The target is an antibiotic biosynthesis monooxygenase from Campylobacter, or possibly one domain of it. Its sequence is: MIVVMNKFNIKNEFVDEFIERWKNRNSYLSSVDGFVEFHLLKASPETNYCVVSSFVKWQNFKSFENWTKSNEFKKAHANAGETAHMHFKNANLEIYEVVI

The starting design is a minibinder of 94 residues: MERRRRKEEIERLVEEALEKMRNLLEQLQKFKSRRSFSRPEEILVAYFKIWASELVARLEARGFSEEEIEEFKERIKEEYKEMLREFERRERER

The two are predicted to dock like this:
């Protein structure tokens, strides 16, 4: 199994709105082969931003790869520009192997 | 008056895009070396499109012209292609 995290650095004044948008959007993940689970994580805020991270668990790396090529991935990211003003700095994408 | 400042902003955003792409490429290389089964350039293309779109939206929000935004788009395409060529060269030498 693997976990893919996309760590967003969200301006503190936009954190609640950013999270609310995630609650109301259709990510299409539940219909994708090899999807295991999703969480949206929130860290303690820094001075100017807060880390808000997607957490997606996949059965294997191939399932994640297939997701990135899918129409579901395209639809899930169709509105990526709408939150552009909320980001303090570059997001970080991280990939982990689940070892236990 | 702001032309030099706008050029500096474009350079900064190009470097932001490249930093994200290099980080993803490095993580994909690590997975490939342990459990090779994929073409990392296809994953990179998917995320490159998203990240480029986000950066274009930031330029639009700051009032950059269509010409300046096209310059940005051309610049990140060239840097992305160069990054892929360097990656492929390193893989052949390993």
């Amino acid at each position: 199994m693997i976990v893919v995290m996309n760590k967003f650095n969200i301006k503190n004044e936009f954190v609640d709105e950013f999270i609310e948008r995630w609650k109301n959007r259709n990510s299409y993940l539940s219909s994708v082969d090899g999807f295991v689970e999703f969480h949206l994580l929130k860290a303690s805020p820094e001075t100017n931003y807060c880390v808000v991270s997607s957490f997606v668990k996949w059965q294997n790396f191939k399932s994640f790869e297939n997701w990135t090529k899918s129409n579901e991935f395209k639809k899930a990211h169709a509105n990526a520009g709408e939150t552009a003003h909320m980001h303090f700095k570059n997001a970080n994408l991280e990939i982990y192997e689940v070892v236990i | 008056m702001e032309r030099r400042r706008r050029k500096e902003e474009i350079e900064r955003l190009v470097e932001e895009a490249l930093e994200k792409m290099r980080n993803l490429l490095e993580q994909l290389q690590k997975f490939k070396s342990r459990r090779s089964f994929s073409r990392p350039e296809e994953i990179l293309v998917a995320y490159f499109k998203i990240w480029a779109s986000e950066l274009v939206a930031r330029l639009e929000a700051r009032g950059f012209s269509e010409e300046e935004i096209e310059e940005f788009k051309e610049r990140i395409k060239e840097e992305y292609k160069e990054m892929l060529r360097e990656f492929e060269r390193r893989e052949r030498e390993r």

The site on the target has two sides. One is helical and includes Phe61, Phe64, Phe73, His77, Ala80 and Ala84. The other runs from a loop around Asn90 into a strand carrying Leu93 and Ile95. The binder meets them with two helices and the loop between.

All structures and binding effects described here are computed predictions, and none has been measured. Each design adds substitutions to the parent sequence, meaning the best design so far, and is compared with it.

## Design 1: A17I/K32L

In our computational screen, A17I/K32L is predicted to strengthen binding. In the binder's loop, Lys32 has no stable partner, whereas Leu32 rests against target Phe61. Ile17, in the first helix, stays clear of the target as alanine did, while binder Leu24 gains contact with target Leu93. Covering more nonpolar surface may explain the gain, though neither substitution is tested alone. This becomes the parent sequence.

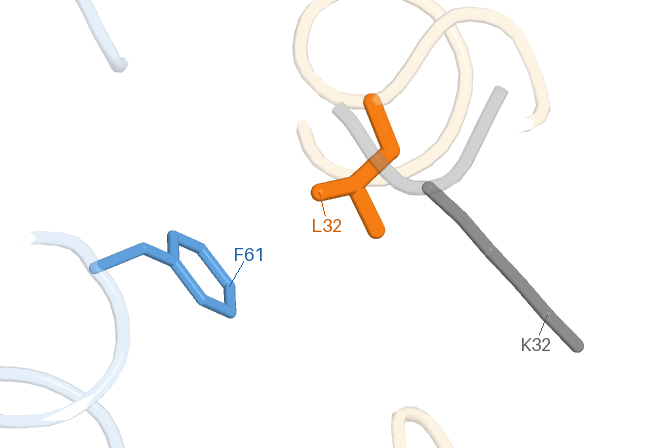
K32L beside target Phe61, with the old side chain gray, the new one orange and target residues blue. Only one of the repeated predictions is pictured each time, with dashes for its possible hydrogen bonds; a bond that most other predictions lack is treated as absent in the text.

## Design 2: F31A

What F31A does, basically, is leave predicted binding about as it was. Phe31, in the binder's first helix, lies against target Ile2, Phe61, Ile95 and Glu97. Alanine still reaches Phe61 and Ile95, which may be the part that matters. The parent sequence keeps Phe31.

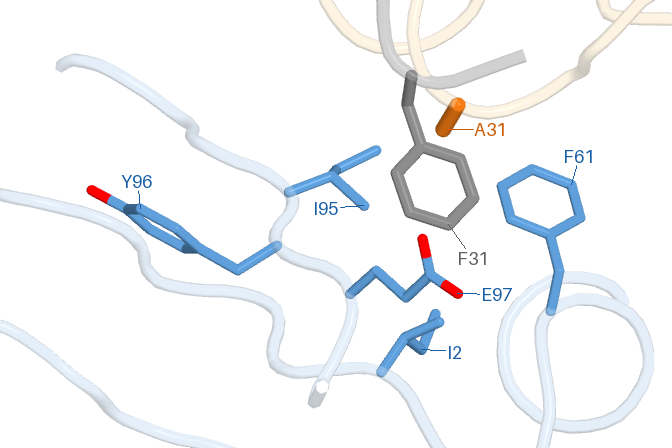
F31A with target Ile2, Phe61, Ile95, Tyr96 and Glu97.

## Design 3: E16D/L28N/F37Q

Once E16D/L28N/F37Q is introduced, the modelled interaction weakens sharply. Binder Asp16 still hydrogen bonds to target Asn90. However, binder Leu28 and Phe37 both covered target Phe61, and their polar replacements make no lasting contact as the binder shifts position. Lost hydrophobic packing is a likely cause, and the set is dropped.

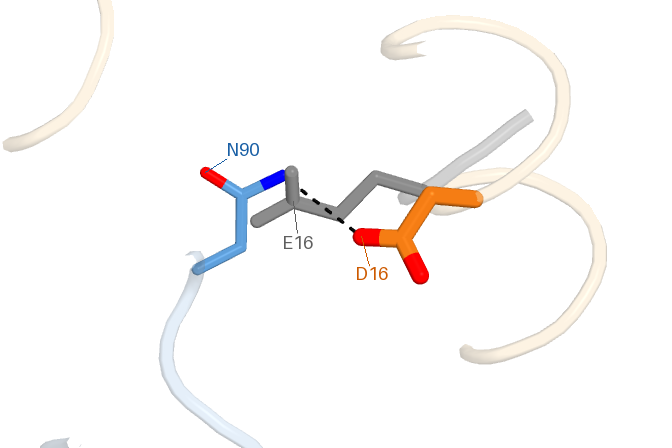
E16D near target Asn90, with the old binder laid onto the new pose.

## Design 4: E42G

With E42G in place, the target is predicted to be engaged about as well as by the parent sequence. Glu42, in the binder's second helix, forms a salt bridge with target Lys69 but sits near the like charge of target Glu65. Glycine removes both attraction and repulsion, which may cancel out. It is not adopted.

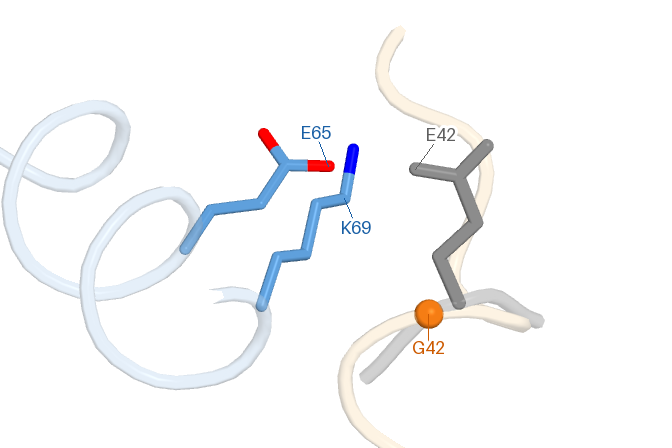
E42G beside target Glu65 and Lys69.

## Design 5: Q27W/I43N

Provided Q27W/I43N is present, the binder's hold is expected to loosen greatly. In the parent sequence, Gln27 hydrogen bonds to the backbone of target Ile95, and binder Ile43 nestles against target Phe61, Phe64 and Glu65. Tryptophan lacks glutamine's amide, and asparagine is a poor match for aromatic rings. The variant cannot be placed reliably on the target, so these explanations remain inferences. Neither substitution is kept.

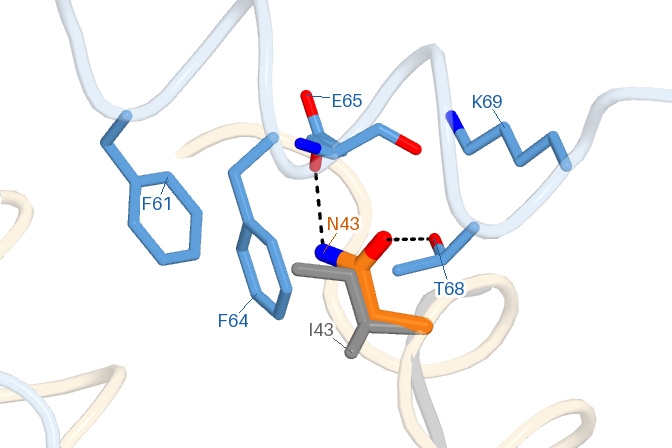
I43N with target Phe61, Phe64, Glu65, Thr68 and Lys69.

## Design 6: K20S

It seems that K20S, when placed in the parent sequence, is favorable to predicted binding. Lys20, in the binder's first helix, leans on target Asn90. Serine instead hydrogen bonds to Asn90 and to the backbone of target Ala91. A short polar side chain probably fits more easily against this loop than a long, flexible one. Ser20 is carried forward.

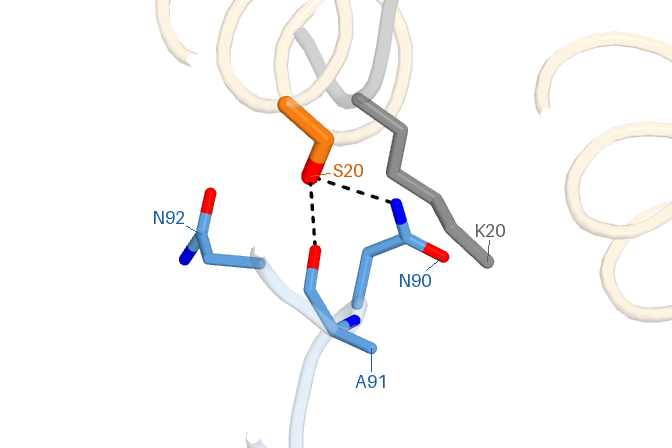
K20S beside target Asn90, Ala91 and Asn92.

## Design 7: I43Q/I50N

Our screen predicts that I43Q/I50N weakens binding severely. In the binder's second helix, Gln43 trades packing against target Phe61, Phe64 and Glu65 for a hydrogen bond and contact with Thr68. Binder Asn50 keeps target His77 but loses Phe73. The new polar contact apparently cannot repay the loss of aromatic partners, and both isoleucines stay.

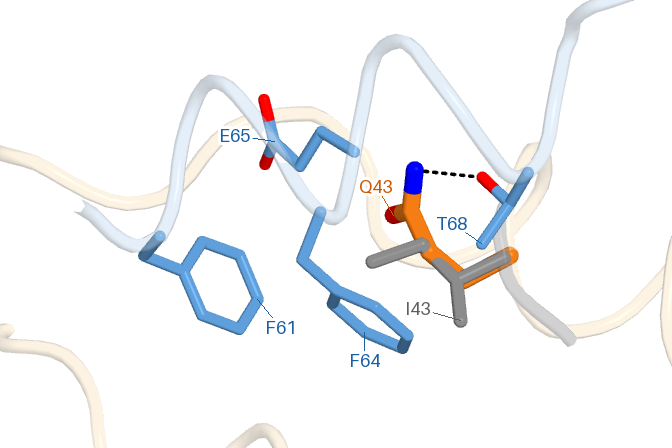
I43Q among target Phe61, Phe64, Glu65 and Thr68.

## Design 8: S20K/E54Q/R58K

The basic effect of S20K/E54Q/R58K is to reduce predicted binding. Binder Gln54 retains target Ala80, and Lys58, like arginine before it, only grazes the target. The restored Lys20 hydrogen bonds to the same partners as serine, so those bonds alone cannot explain serine's earlier advantage. Elsewhere, binder Leu24 loses target Leu93, but the contacts offer no clear cause. The parent sequence stands.

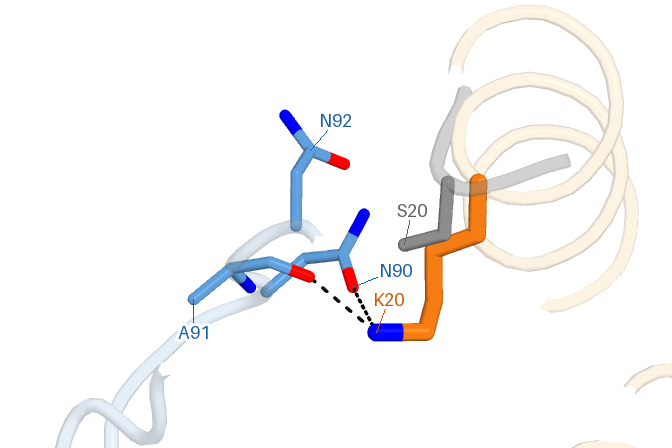
S20K beside target Asn90, Ala91 and Asn92.

## Design 9: S38Q/A57P

Once S38Q/A57P is introduced, the computed interaction becomes far weaker. In the binder's loop, Gln38 loses serine's hydrogen bond to target Glu65. Pro57 touches target Ala80 where alanine touched Gly81, and the binder sits differently overall. Proline lacks a backbone amide hydrogen and may distort the second helix, though its effect is not isolated. Both are discarded.

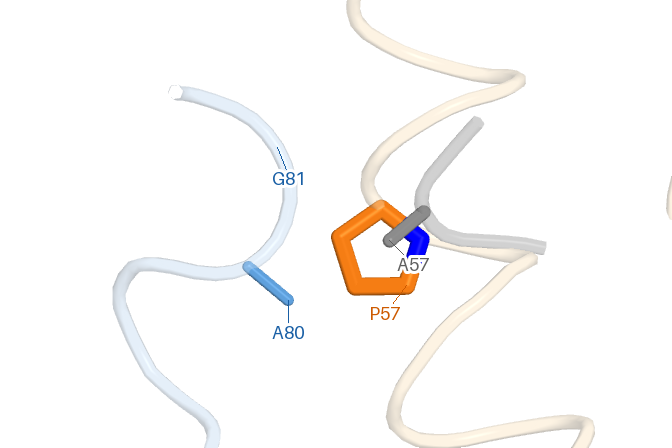
A57P near target Ala80 and Gly81, with the old binder laid onto the new pose.

## Design 10: E42G/I50V/W51D

With E42G/I50V/W51D in place, modelled engagement is worse than with the parent sequence. Along the binder's second helix, Gly42 gives up target Lys69, while Val50 keeps target Phe73 and His77. Binder Trp51 lay against target Asn90 and Leu93, but the short, charged aspartate holds neither. Since E42G was tolerated earlier, losing the large ring is a plausible cause. The set is not retained.

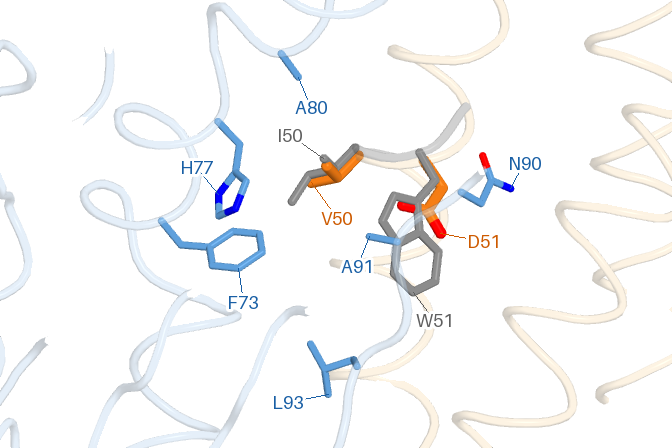
I50V/W51D with target Phe73, His77, Ala80, Asn90, Ala91 and Leu93.

## Design 11: Q27L/Y47Q

With Q27L/Y47Q present, the binder's predicted hold loosens drastically, and no dependable bound arrangement emerges. Leucine's side chain cannot reproduce the hydrogen bond from binder Gln27 to the backbone of target Ile95. Glutamine at binder position 47 removes the ring that met target Phe73 and Leu93. Either loss could be responsible, and the parent sequence is unchanged.

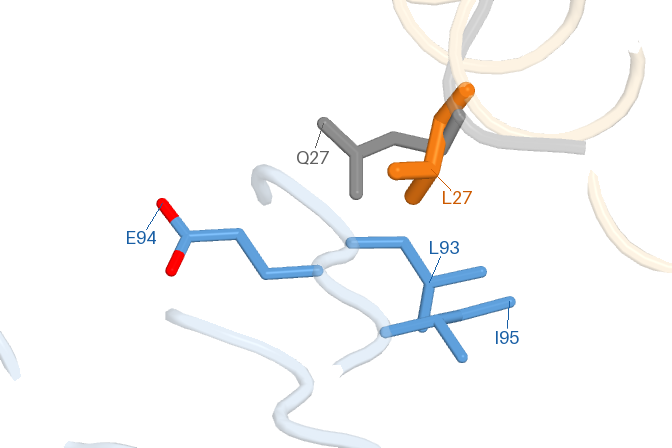
Q27L beside target Leu93, Glu94 and Ile95.

## Design 12: I50V

It seems that I50V alone is inconsequential for predicted binding. Valine is one carbon smaller but still branched and nonpolar, and it reaches the same target residues, Phe73 and His77. This adds to the suspicion on W51D in design 10. The parent sequence retains Ile50.

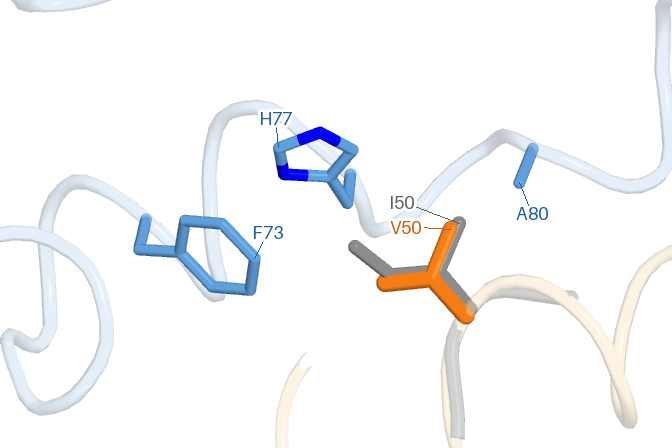
I50V with target Phe73, His77 and Ala80.

## Design 13: E16D/F31M/F37M

In the screen, E16D/F31M/F37M is predicted to leave binding essentially unchanged. Binder Asp16 keeps target Lys89 but loses a hydrogen bond to the Asn90 backbone. Met31 covers less of the target than phenylalanine, yet retains Phe61 and Ile95, and Met37 still meets Phe61. Nonpolar character may matter more than a ring at these two positions. None is carried forward.

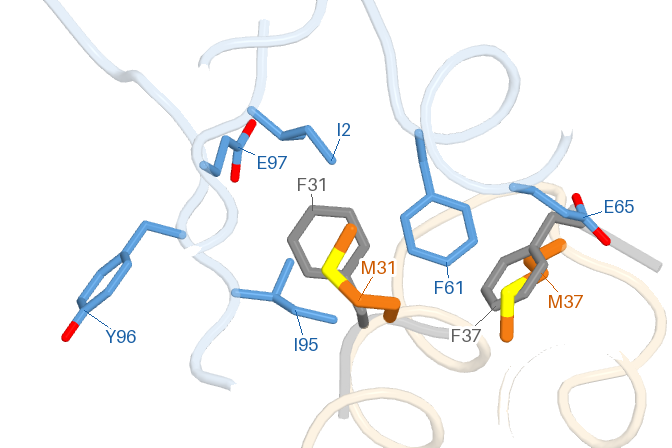
F31M/F37M with target Ile2, Phe61, Glu65, Ile95, Tyr96 and Glu97.

## Design 14: L18M/E42Q/E54I

What L18M/E42Q/E54I does is boost predicted binding. Binder Gln42 gives up the salt bridge but still lies against target Lys69, avoids the repulsion from Glu65 and hydrogen bonds to the backbone of Thr68. Binder Ile54 spans target Ala80 and Ala84, a small nonpolar patch where glutamate reached only Ala80. Binder position 18 has no lasting target contact before or after. The second-helix substitutions offer the likelier explanation, but all three enter the parent sequence together.

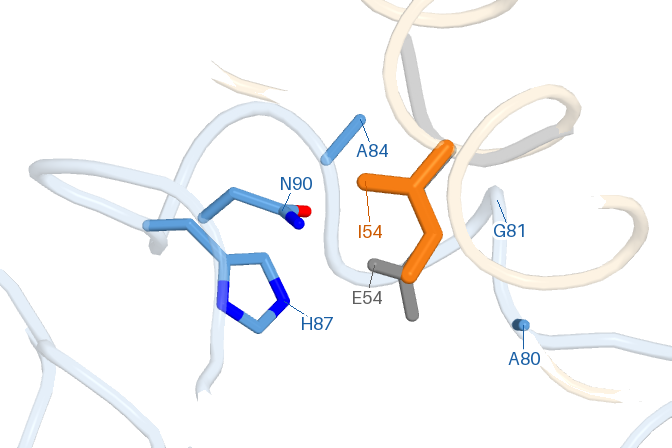
E54I with target Ala80, Gly81, Ala84, His87 and Asn90.

## Design 15: R12E/I50V

Once R12E/I50V is introduced, the modelled interaction persists largely unaltered. Position 12, in the binder's first helix, does not engage the target with either charge, which probably explains why reversal is tolerated. Val50 again preserves contact with target Phe73 and His77. Neither is adopted.

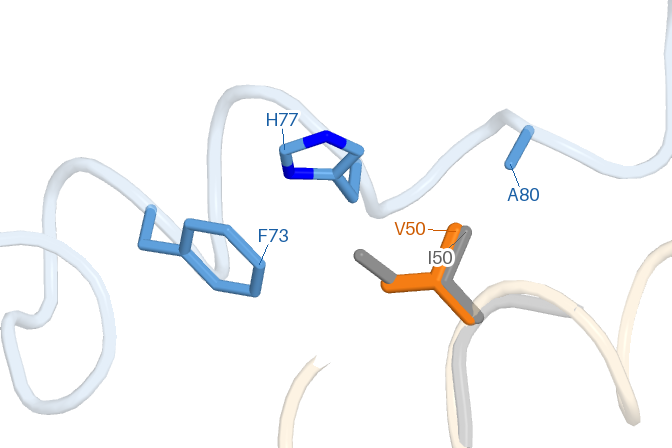
I50V near target Phe73, His77 and Ala80.

## Design 16: I50V

With only I50V in place, the target is predicted to be engaged about as well as by the current parent sequence. Target Phe73 and His77 remain covered, and binder Leu28 slips from target Ile95 without evident cost. Valine offers no advantage, so Ile50 stays.

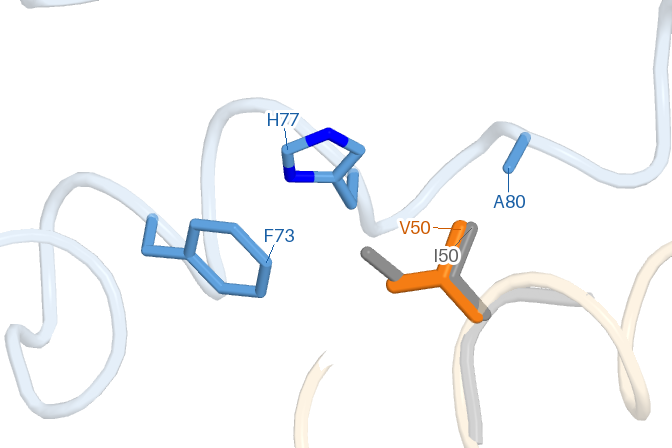
I50V beside target Phe73, His77 and Ala80.

## Design 17: S20W/A57T

Provided S20W/A57T is present, the binder's hold is expected to loosen. Binder Trp20 rests on target Asn90 but loses serine's hydrogen bonds to Asn90 and Ala91. Binder Thr57 keeps target Gly81 and adds Ala84. The result fits a preference for a small polar residue at position 20, although threonine may share the blame. The pair is set aside.

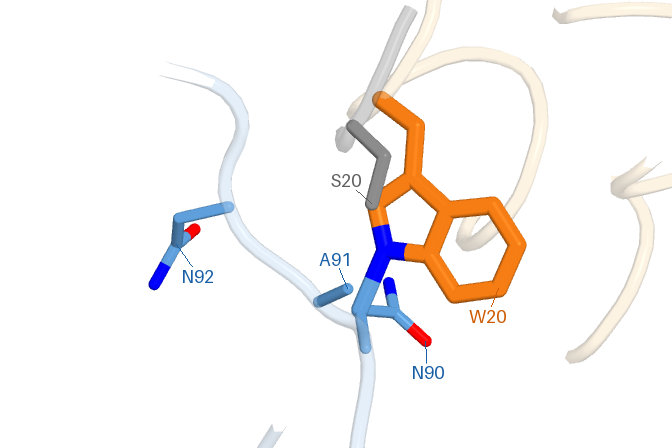
S20W beside target Asn90, Ala91 and Asn92.

## Design 18: F31S/A46I/W51H

Placed in the parent sequence, F31S/A46I/W51H appears strongly unfavorable to predicted binding. Binder Ser31 merely brushes target Glu97, losing the Phe61 and Ile95 contacts that even alanine kept. Binder Ile46 meets target Phe64, Glu65 and Thr68 instead of Phe73, while His51 keeps target Ala91 but exchanges Asn90 for a hydrogen bond to Asn6. The binder moves, perhaps pushed by extra bulk at 46 or freed by lost packing at 31. None is kept.

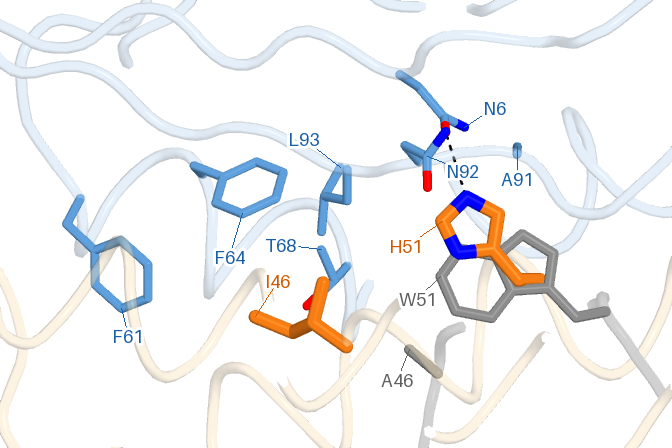
A46I/W51H with target Asn6, Phe61, Phe64, Thr68, Ala91, Asn92 and Leu93.

## Design 19: S36A

In our computational screen, S36A is predicted to leave binding about the same. Neither serine nor alanine at this binder loop position makes lasting contact with the target, so the hydroxyl seems dispensable. The parent sequence keeps Ser36.

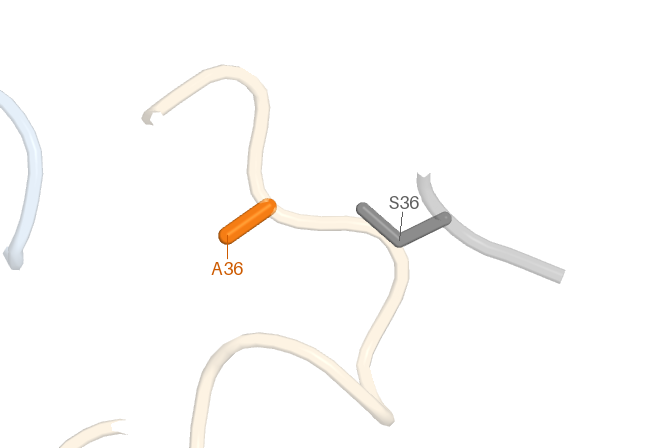
S36A, with the old binder laid onto the new pose and no target residue close enough to draw.

## What the predictions favor

The best overall is design 14, which carries A17I/L18M/K20S/K32L/E42Q/E54I and is predicted to bind far better than the start, with a confidently modelled interface. Its sequence is: MERRRRKEEIERLVEEIMESMRNLLEQLQKFLSRRSFSRPEQILVAYFKIWASILVARLEARGFSEEEIEEFKERIKEEYKEMLREFERRERER

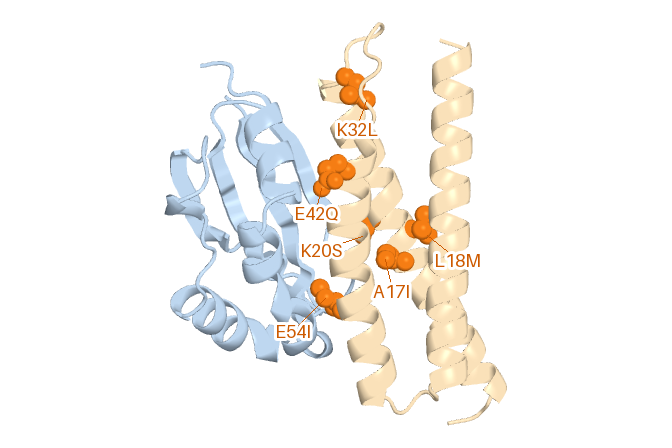
The final complex, with the target pale blue, the binder pale orange and side chains that differ from the start as orange spheres.

The predictions favor a hydrophobic center. Binder Leu28 and Phe31 cover target Phe61 and Ile95, while binder Leu24, Ile43, Ala46, Tyr47 and Ile50 together cover target Phe64, Phe73 and Leu93. Size has some latitude, since position 31 accepts alanine or methionine and position 50 accepts valine. Binder Trp51 extends the packing to the target's Asn90 loop, and Ile54 extends it to target Ala80 and Ala84.

Around that center, the favored binder side chains are neutral, polar and able to bond to the target's backbone: a small Ser20 for Ala91, Gln27 for Ile95, and Gln42 for Thr68. Of the retained substitutions, only K20S is shown to help on its own.

Designs fare worse in the predictions when they put polar residues into the hydrophobic center, replace Gln27 with a nonpolar residue, add bulk at binder positions 20 or 46, or place proline in the second helix. These warnings come mostly from combined substitutions, so each marks a likely risk whose individual cost remains uncertain.